Scientist: The target is the arginine repressor from Salinivibrio: MVDDAILSVTAATPEEDILSTCRHLLQTQSFTTQDAVRQQLVDLGYLDVSQSTVSRLLSKLGVAKVPNAHGQKVYTLSGEMEPVYAISSVGSQIDAITCSHAMVVVKTHPGGAQLIARLIDLHRHPLILGTVGGNDTILVAPRRLSDLSACEQVVRDRLAPV

The starting design is a 94-residue minibinder: SEAMEVLEELVEAIKGLDLEDMTDDDVEDFVENFFEDNGYDEWEVIHAIKDKGPNGNAIYVIAADRGRFWLVSVGPEPLSVEEVLDKLAESLAQ

The predicted pose of the binder on its target:
């Protein structure tokens, strides 16, 4: 087997290869849409490139959409300010989960109960009949009283911090 | 955690979006397609919105991993979890 033609001295990971290619495209061509970038990458042999992949590449390259001399907004390499982000488990808003004789009781940070109760209802587990949210308290009704402990466990699994 | 890694990838994809012409449905579809295209079958999008503020567009997403709820925000300025929840609650109120 002759491997020398395959072994480039600076072997890059697939992500490094496509990122470098995308940077080169932006340095040499003007693009007004991300789909145009995606299509050019596909034409260069990067099959199965999704829109989310292109968005991630442009984010890593620090790209901004800036008007050119003709007033068209084009993607430009610029080292731009990145957006801030946050990722949270909804469980960060939960103070306690307890159980009465007939109901699961969830205590939340003030103001959080109504939204969190609605989330439970929108993505309802079969063991949950329904919820009522106040300001800082959610009441969760089990579908059957005999399932109260299982219903409580479902609520804990959904709302526990990661 | 595995959930954090998935959602960090989603954040990177969202950061690259051109939000000006996207609707809430476009954002929700984008997130749904992100999970599908990357093989994250246990994830689903519960709600997603685009909020246009004075400093630019922000994206707020509620997603679930096997029923466990996660909140993602991406935008021009930091918001507290409570502020993001208020925005989503306004959107869900009809």
């Amino acid at each position: 087997m002759v491997d020398d033609a395959i072994l480039s001295v600076t072997a890059a990971t697939p992500e490094e290869d496509i990122l470098s290619t995308c940077r080169h495209l932006l340095q040499t061509q003007s693009f007004t849409t991300q789909d145009a970038v995606r299509q050019q990458l596909v034409d260069l042999g990067y099959l199965d490139v999704s829109q989310s992949t292109v968005s991630r590449l442009l984010s890593k390259l620090g790209v901004a959409k800036v008007p050119n001399a003709h007033g068209q907004k084009v993607y430009t390499l610029s080292g731009e300010m990145e957006p801030v982000y946050a990722i949270s488990s909804v469980g960060s808003q939960i103070d306690a989960i307890t159980c009465s004789h007939a109901m699961v009781v969830v205590k939340t940070h003030p103001g959080g109960a109504q939204l969190i109760a609605r989330l439970i209802d929108l993505h309802r587990h079969p063991l949950i009949l329904g919820t009522v949210g106040g300001n800082d308290t959610i009441l969760v009704a089990p579908r059957r009283l005999s399932d109260l402990s299982a219903c409580e466990q479902v609520v804990r699994d959904r709302l526990a911090p990661v | 955690s595995e959930a954090m890694e998935v959602l960090e990838e989603l954040v990177e994809a969202i950061k690259g979006l051109d939000l000006e012409d996207m609707t809430d449905d476009d954002v929700e579809d984008f997130v749904e397609n992100f999970f599908e295209d990357n093989g994250y079958d246990e994830w689903e999008v519960i709600h997603a919105i685009k909020d246009k503020g004075p400093n630019g567009n922000a994206i707020y997403v509620i997603a679930a991993d096997r029923g466990r709820f996660w909140l993602v925000s991406v935008g021009p300025e930091p918001l507290s979890v409570e502020e993001v929840l208020d925005k989503l609650a306004e959107s869900l109120a009809q």

How does it sit?

Colleague: Every structure and outcome here is predicted rather than measured, and real binding may differ. The binder's third strand pairs with a target strand, its L71, S73 and G75 making backbone hydrogen bonds to target S88, A86 and V84. Its first helix covers target Y85 and I87, and its third lies against target Q93, L115, R118 and L122.

Scientist: In the binder's loops, F69 touches target V90, L119, I120, H123, R158 and L159, while S80 has no steady contact. Is binding better or worse with F69L/S80T?

Colleague: Better, the prediction says, so this becomes the parent for further swaps. L69 keeps the backbone bond to target V90 and adds one to R158. The smaller side chain may let the loop settle closer, though S80T could contribute.

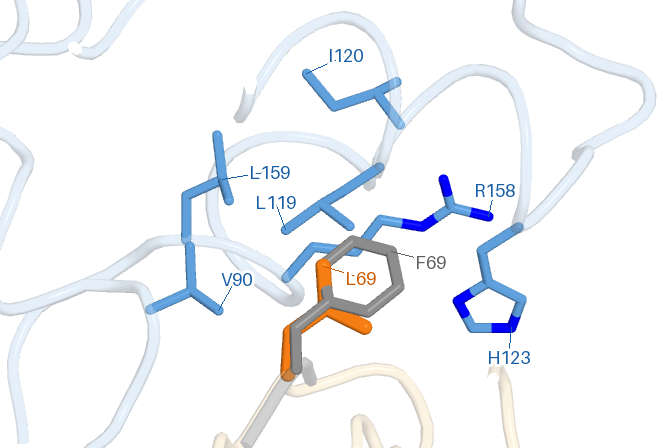
F69L, with the old side chain gray, the new one orange, and target V90, L119, I120, H123, R158 and L159 blue. These views use one predicted model apiece and draw its polar contacts as dashes; only those that persist from model to model count as bonds in the text.

Scientist: First-helix E9 has no lasting contact, and first-strand I46 rests on target L122 and H123. How would E9D/I46Q change engagement?

Colleague: It is predicted to weaken, so the parent stays. Q46 hydrogen-bonds to target H123 but leaves L122, perhaps a poor exchange for nonpolar packing.

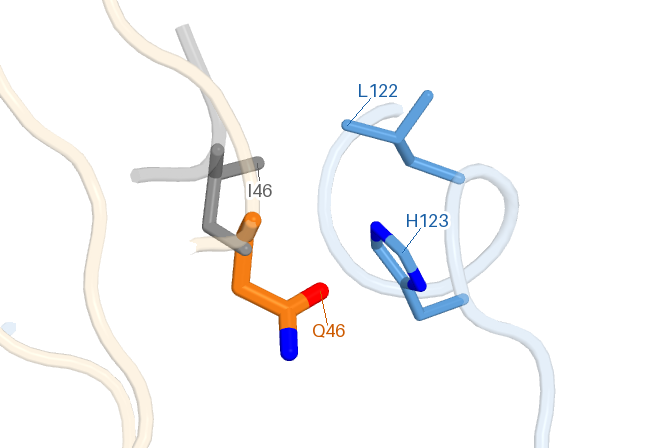
I46Q beside target L122 and H123.

Scientist: Loop residue P78 lies against target V84. Does P78H cost any binding?

Colleague: Yes, a loss is predicted. Histidine still reaches target V84, but binder L69 stops packing against target R158. Proline's rigidity may help hold the neighboring strand.

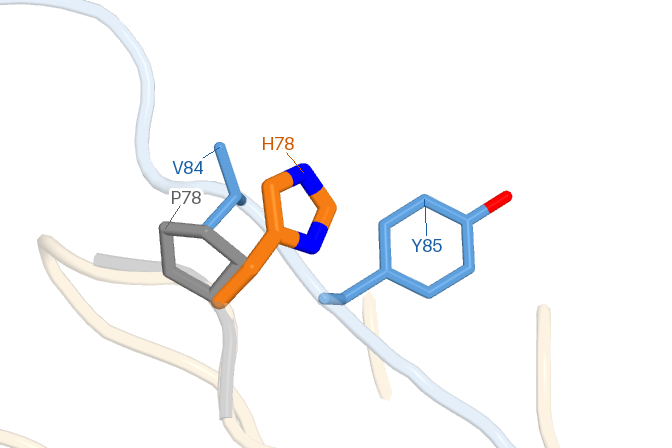
P78H near target V84 and Y85, with the old binder overlaid on the new pose.

Scientist: Third-strand W70 covers target I87, S88 and S89, and third-helix V81 meets target Q93. Better or worse with W70E/V81Q?

Colleague: Far worse, as modelled. Q81 gains hydrogen bonds to target S88, S89, S92 and Q93, but E70 retains only S89. Losing the aromatic cover over target I87 may outweigh those bonds, though neither swap is isolated.

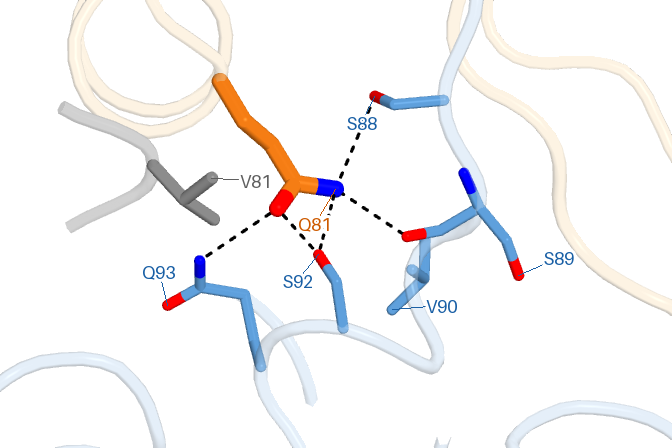
V81Q among target S88, S89, V90, S92 and Q93.

Scientist: Third-strand V72 touches target I87, and binder V81 touches target Q93. What would V72W/V81F do to engagement?

Colleague: Predicted engagement weakens. W72 stays on target I87, and F81 adds target S88, V90 and I116, but the binder shifts. The bulky pair may crowd the interface.

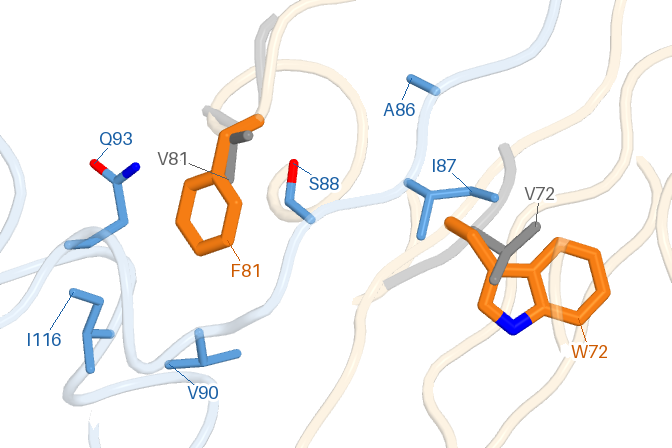
V72W/V81F near target I87, S88, V90, Q93 and I116, with the old binder overlaid on the new pose.

Scientist: In the binder loop, R68 bonds to the backbone of target A160 and P161, and L69 to target V90 and R158. Binder E9 lacks a steady partner. Is there a cost to E9S/R68P/L69I?

Colleague: No, it gains predicted binding and becomes the parent. P68 rests on target V162, while I69 keeps target R158 and releases V90. Proline may stiffen the loop usefully, but these swaps arrive together.

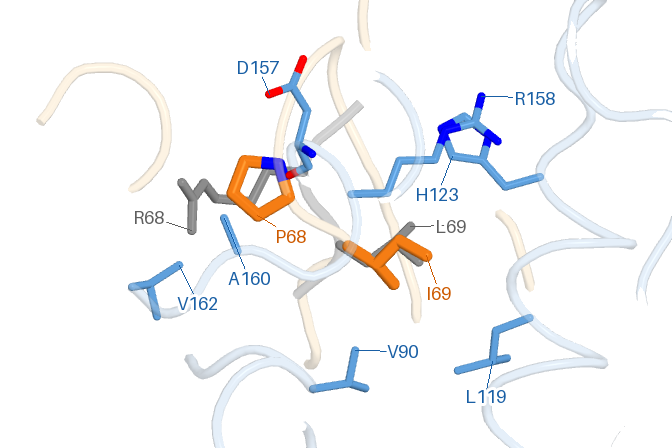
R68P/L69I with target V90, R158, A160 and V162.

Scientist: Binder P68 sits on target V162. Does the design fare worse or better with P68K?

Colleague: Much worse, by prediction. Lysine bonds to the backbone of target A160 but gives up V162. That suggests proline's shape or packing matters more than this hydrogen bond.

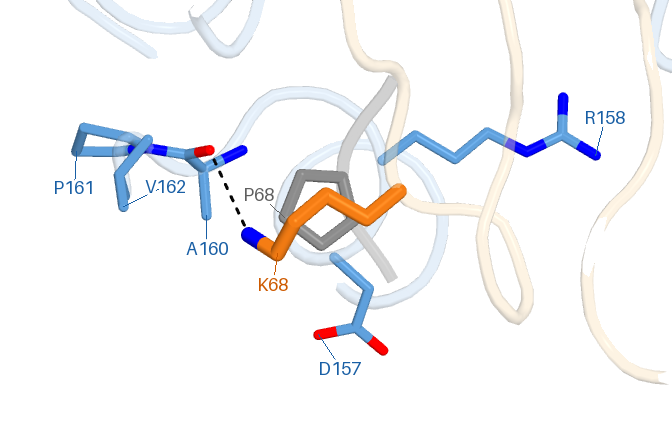
P68K near target A160, P161 and V162.

Scientist: Loop G67 grazes target D157 and R158, V72 meets target I87, and third-helix L92 meets target R118. How would G67S/V72A/L92R affect engagement?

Colleague: It is expected to weaken. S67 touches target D157 and A72 keeps I87, but R92 loses steady contact and the binder moves. Repulsion from target R118 is one possible cause.

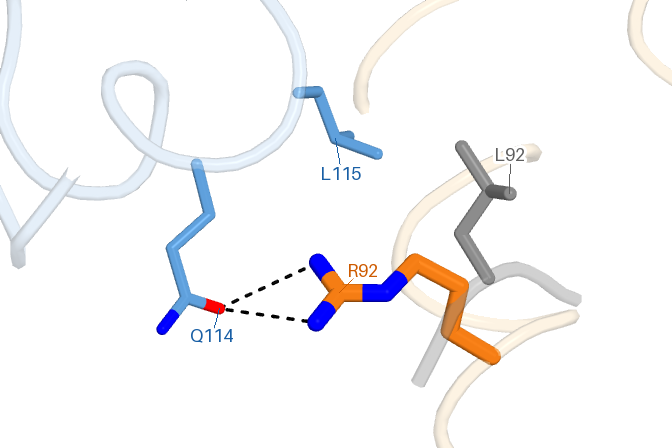
L92R near target Q114 and L115, with the old binder overlaid on the new pose.

Scientist: I69 packs against target R158 and bonds to its backbone. Does going back with I69L cost anything?

Colleague: No, predicted binding holds about level, and the parent keeps isoleucine. Leucine regains target V90 and touches H123. Either seems to fit, so the earlier gain probably owes more to R68P or E9S.

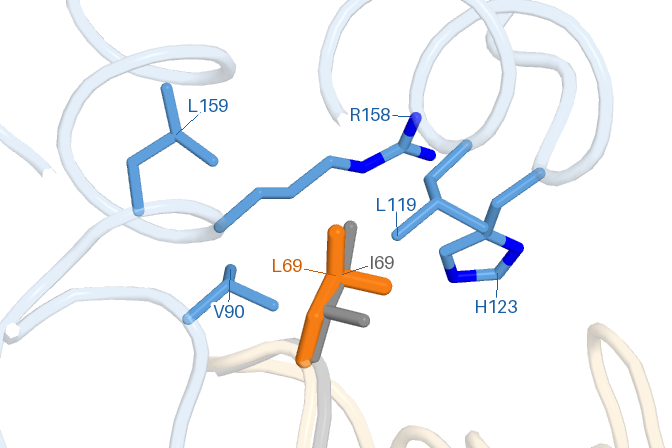
I69L with target V90, L119, H123, R158 and L159.

Scientist: First-strand K50 makes no steady target contact. Better or worse with K50V?

Colleague: Better in the prediction, making this the parent. V50 also lacks contact, yet binder A63 now touches target H123, and the backbones of binder A64 and G67 bond to target H123 and D157. Valine favors strands, so it may act indirectly by steadying the sheet.

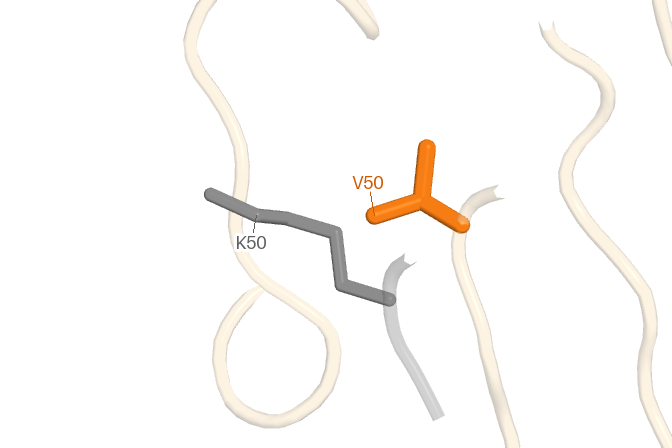
K50V, with no target residue close enough to draw.

Scientist: First-helix L7 meets target I87, loop L79 brushes target A86, and L92 lies on target R118 and L122. How does engagement respond to L7A/L79E/L92M?

Colleague: Modelled engagement drops. A7 keeps target I87, E79 has no steady partner, and M92 spreads over target L115, R118 and L119 but leaves L122. Thinner nonpolar cover along the target strand may be responsible.

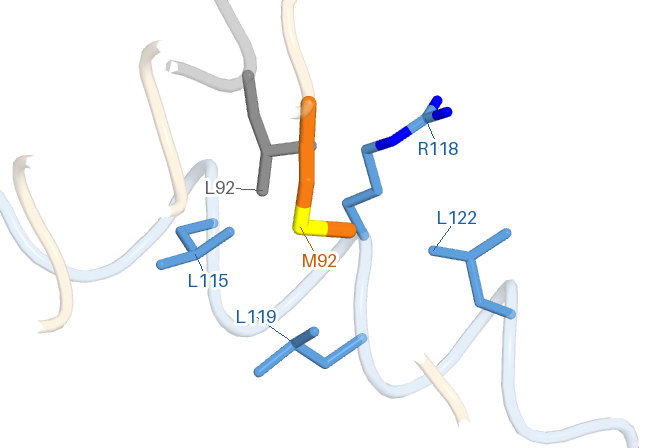
L92M against target L115, R118, L119 and L122.

Scientist: I69 now touches target L119 and R158, and the binder's third-helix E82 skims target Q93. Does I69L/E82Q sacrifice binding?

Colleague: Yes, computed binding falls. L69 again reaches target V90 and H123, while Q82 only skims target Q93 and H109. I69L alone is neutral in the earlier parent, which casts suspicion on E82Q, although the background differs.

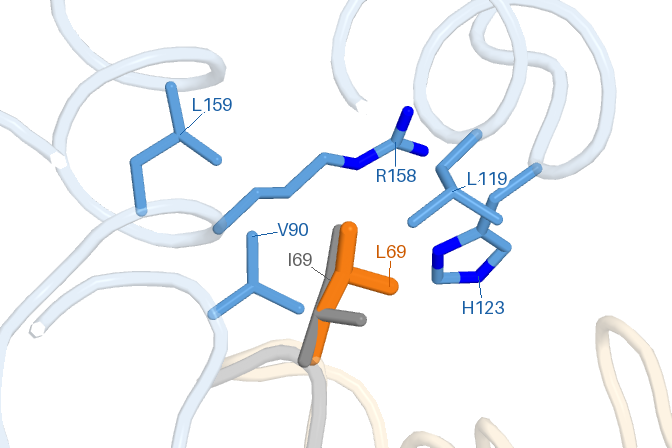
I69L near target V90, L119, H123 and R158, with the old binder overlaid on the new pose.

Scientist: Loop residues E20 and D65 lightly brush target G62 and R158, respectively. Is E20K/D65N better or worse?

Colleague: Worse, as predicted. K20 has no lasting contact, N65 grazes target H123, and the binder shifts, losing its backbone bonds to target H123 and D157. Both swaps remove negative charge, which may help position it.

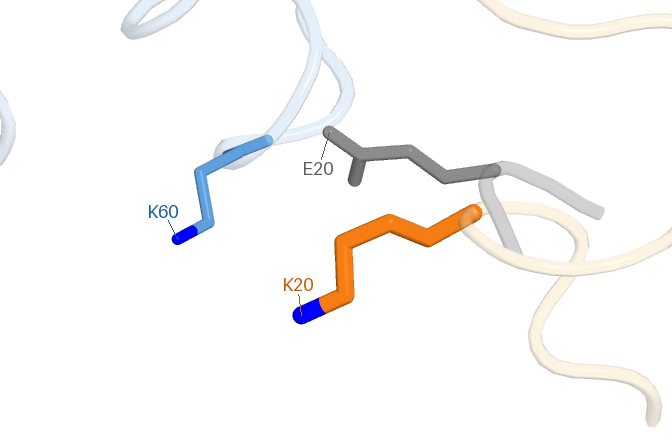
E20K near target K60, with the old binder overlaid on the new pose.

Scientist: Second-strand A63 touches target H123, G67 bonds to target D157, and third-helix L85 meets target Q93 and L115. How would A63T/G67N/L85E change engagement?

Colleague: It weakens in the model. E85 hydrogen-bonds to target Q93 and keeps L115, but T63 and N67 make only glancing contacts. The loop region may need small residues, or the charge may sit poorly against target L115.

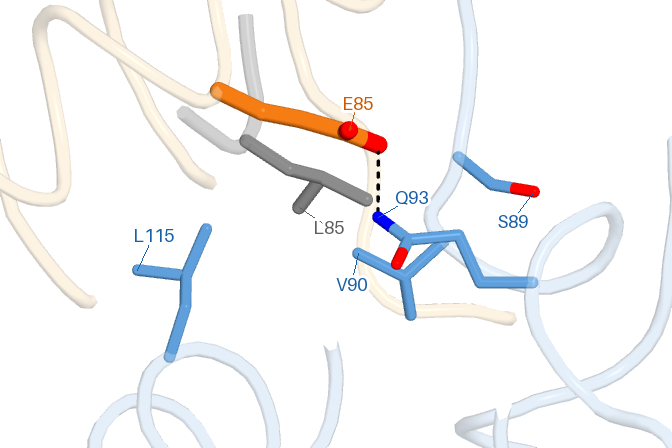
L85E with target S89, V90, Q93 and L115.

Scientist: P68 still rests on target V162. Does P68Q carry a cost?

Colleague: Yes, a large predicted loss. Like lysine, glutamine trades target V162 for a bond to the A160 backbone. An uncharged replacement also suffering points to the missing proline ring as the likely cause.

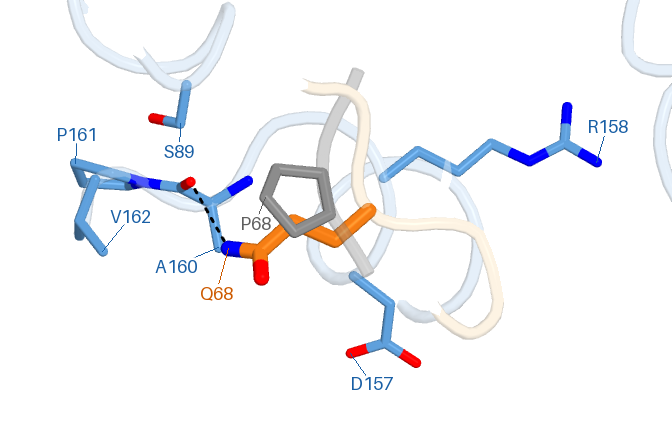
P68Q near target A160, P161 and V162.

Scientist: First-strand E44 touches and hydrogen-bonds to target H123. Does E44I improve or worsen binding?

Colleague: It is expected to worsen it. Isoleucine keeps the touch but cannot make that bond, and binder A63 and A64 lose their contacts there too. Glutamate may help orient the histidine.

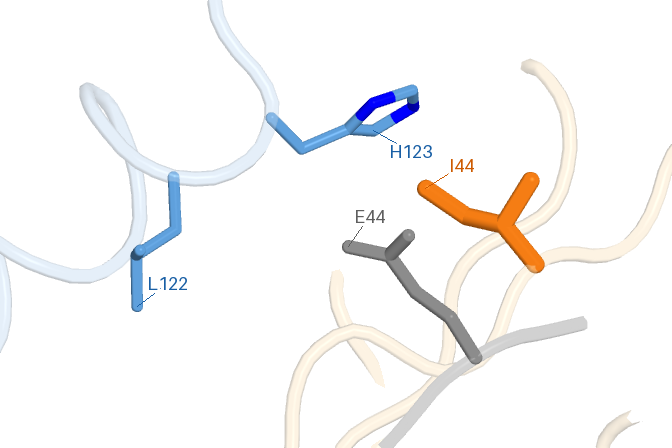
E44I beside target L122 and H123.

Scientist: D65 only grazes target R158. Do we lose binding with D65H?

Colleague: Yes, the predicted loss is large. H65 has no steady partner, and binder E44, A63 and A64 each lose an interaction with target H123. Aspartate's slight contact doesn't explain so much. It may shape the loop or complement the charge of target R158, and either would fit the D65N design too.

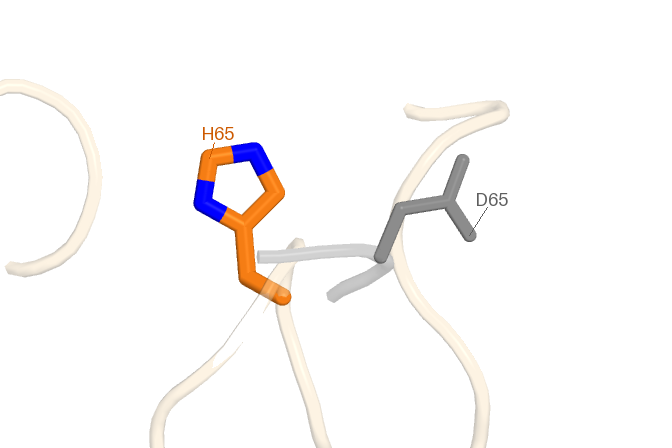
D65H, with the old binder overlaid on the new pose and no target residue close enough to draw.

Scientist: Which design comes out best overall?

Colleague: The one carrying E9S/K50V/R68P/F69I/S80T, predicted to be far better than the start, with a confidently modelled interface: SEAMEVLESLVEAIKGLDLEDMTDDDVEDFVENFFEDNGYDEWEVIHAIVDKGPNGNAIYVIAADRGPIWLVSVGPEPLTVEEVLDKLAESLAQ

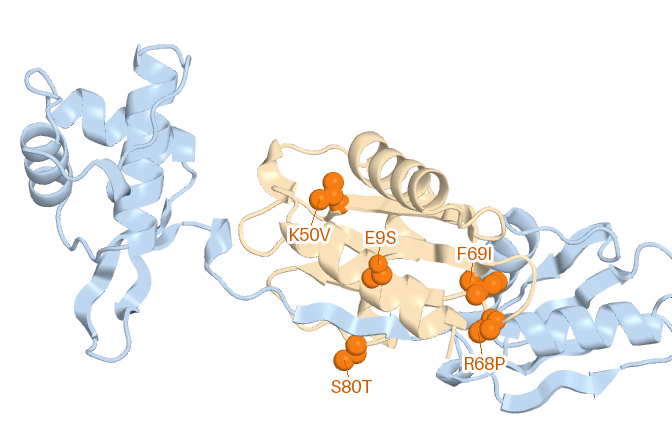
The final complex, with the target pale blue, the binder pale orange, and side chains changed from the start as orange spheres.

Scientist: What does this target want from a binder?

Colleague: The predictions favor a strand paired with target V84, A86 and S88, with nonpolar binder M4, L7, W70 and V72 around target I87, and binder P78 on target V84. Binder leucines 85, 88 and 92 cover the target helix bearing L115, R118 and L122.

Near target H123 and the target's C-terminal end, they favor a binder with hydrogen-bonding E44, nonpolar I46, aspartate at 65, proline at 68, and isoleucine or leucine at 69. Valine at 50 helps without steady contact of its own.

They argue most clearly against flexible polar residues at 68 and histidine at 65. Combined swaps also caution against charge at 70, 85 or 92, and bulky rings at both 72 and 81. New side-chain hydrogen bonds repeatedly fail to help when they come with lost packing.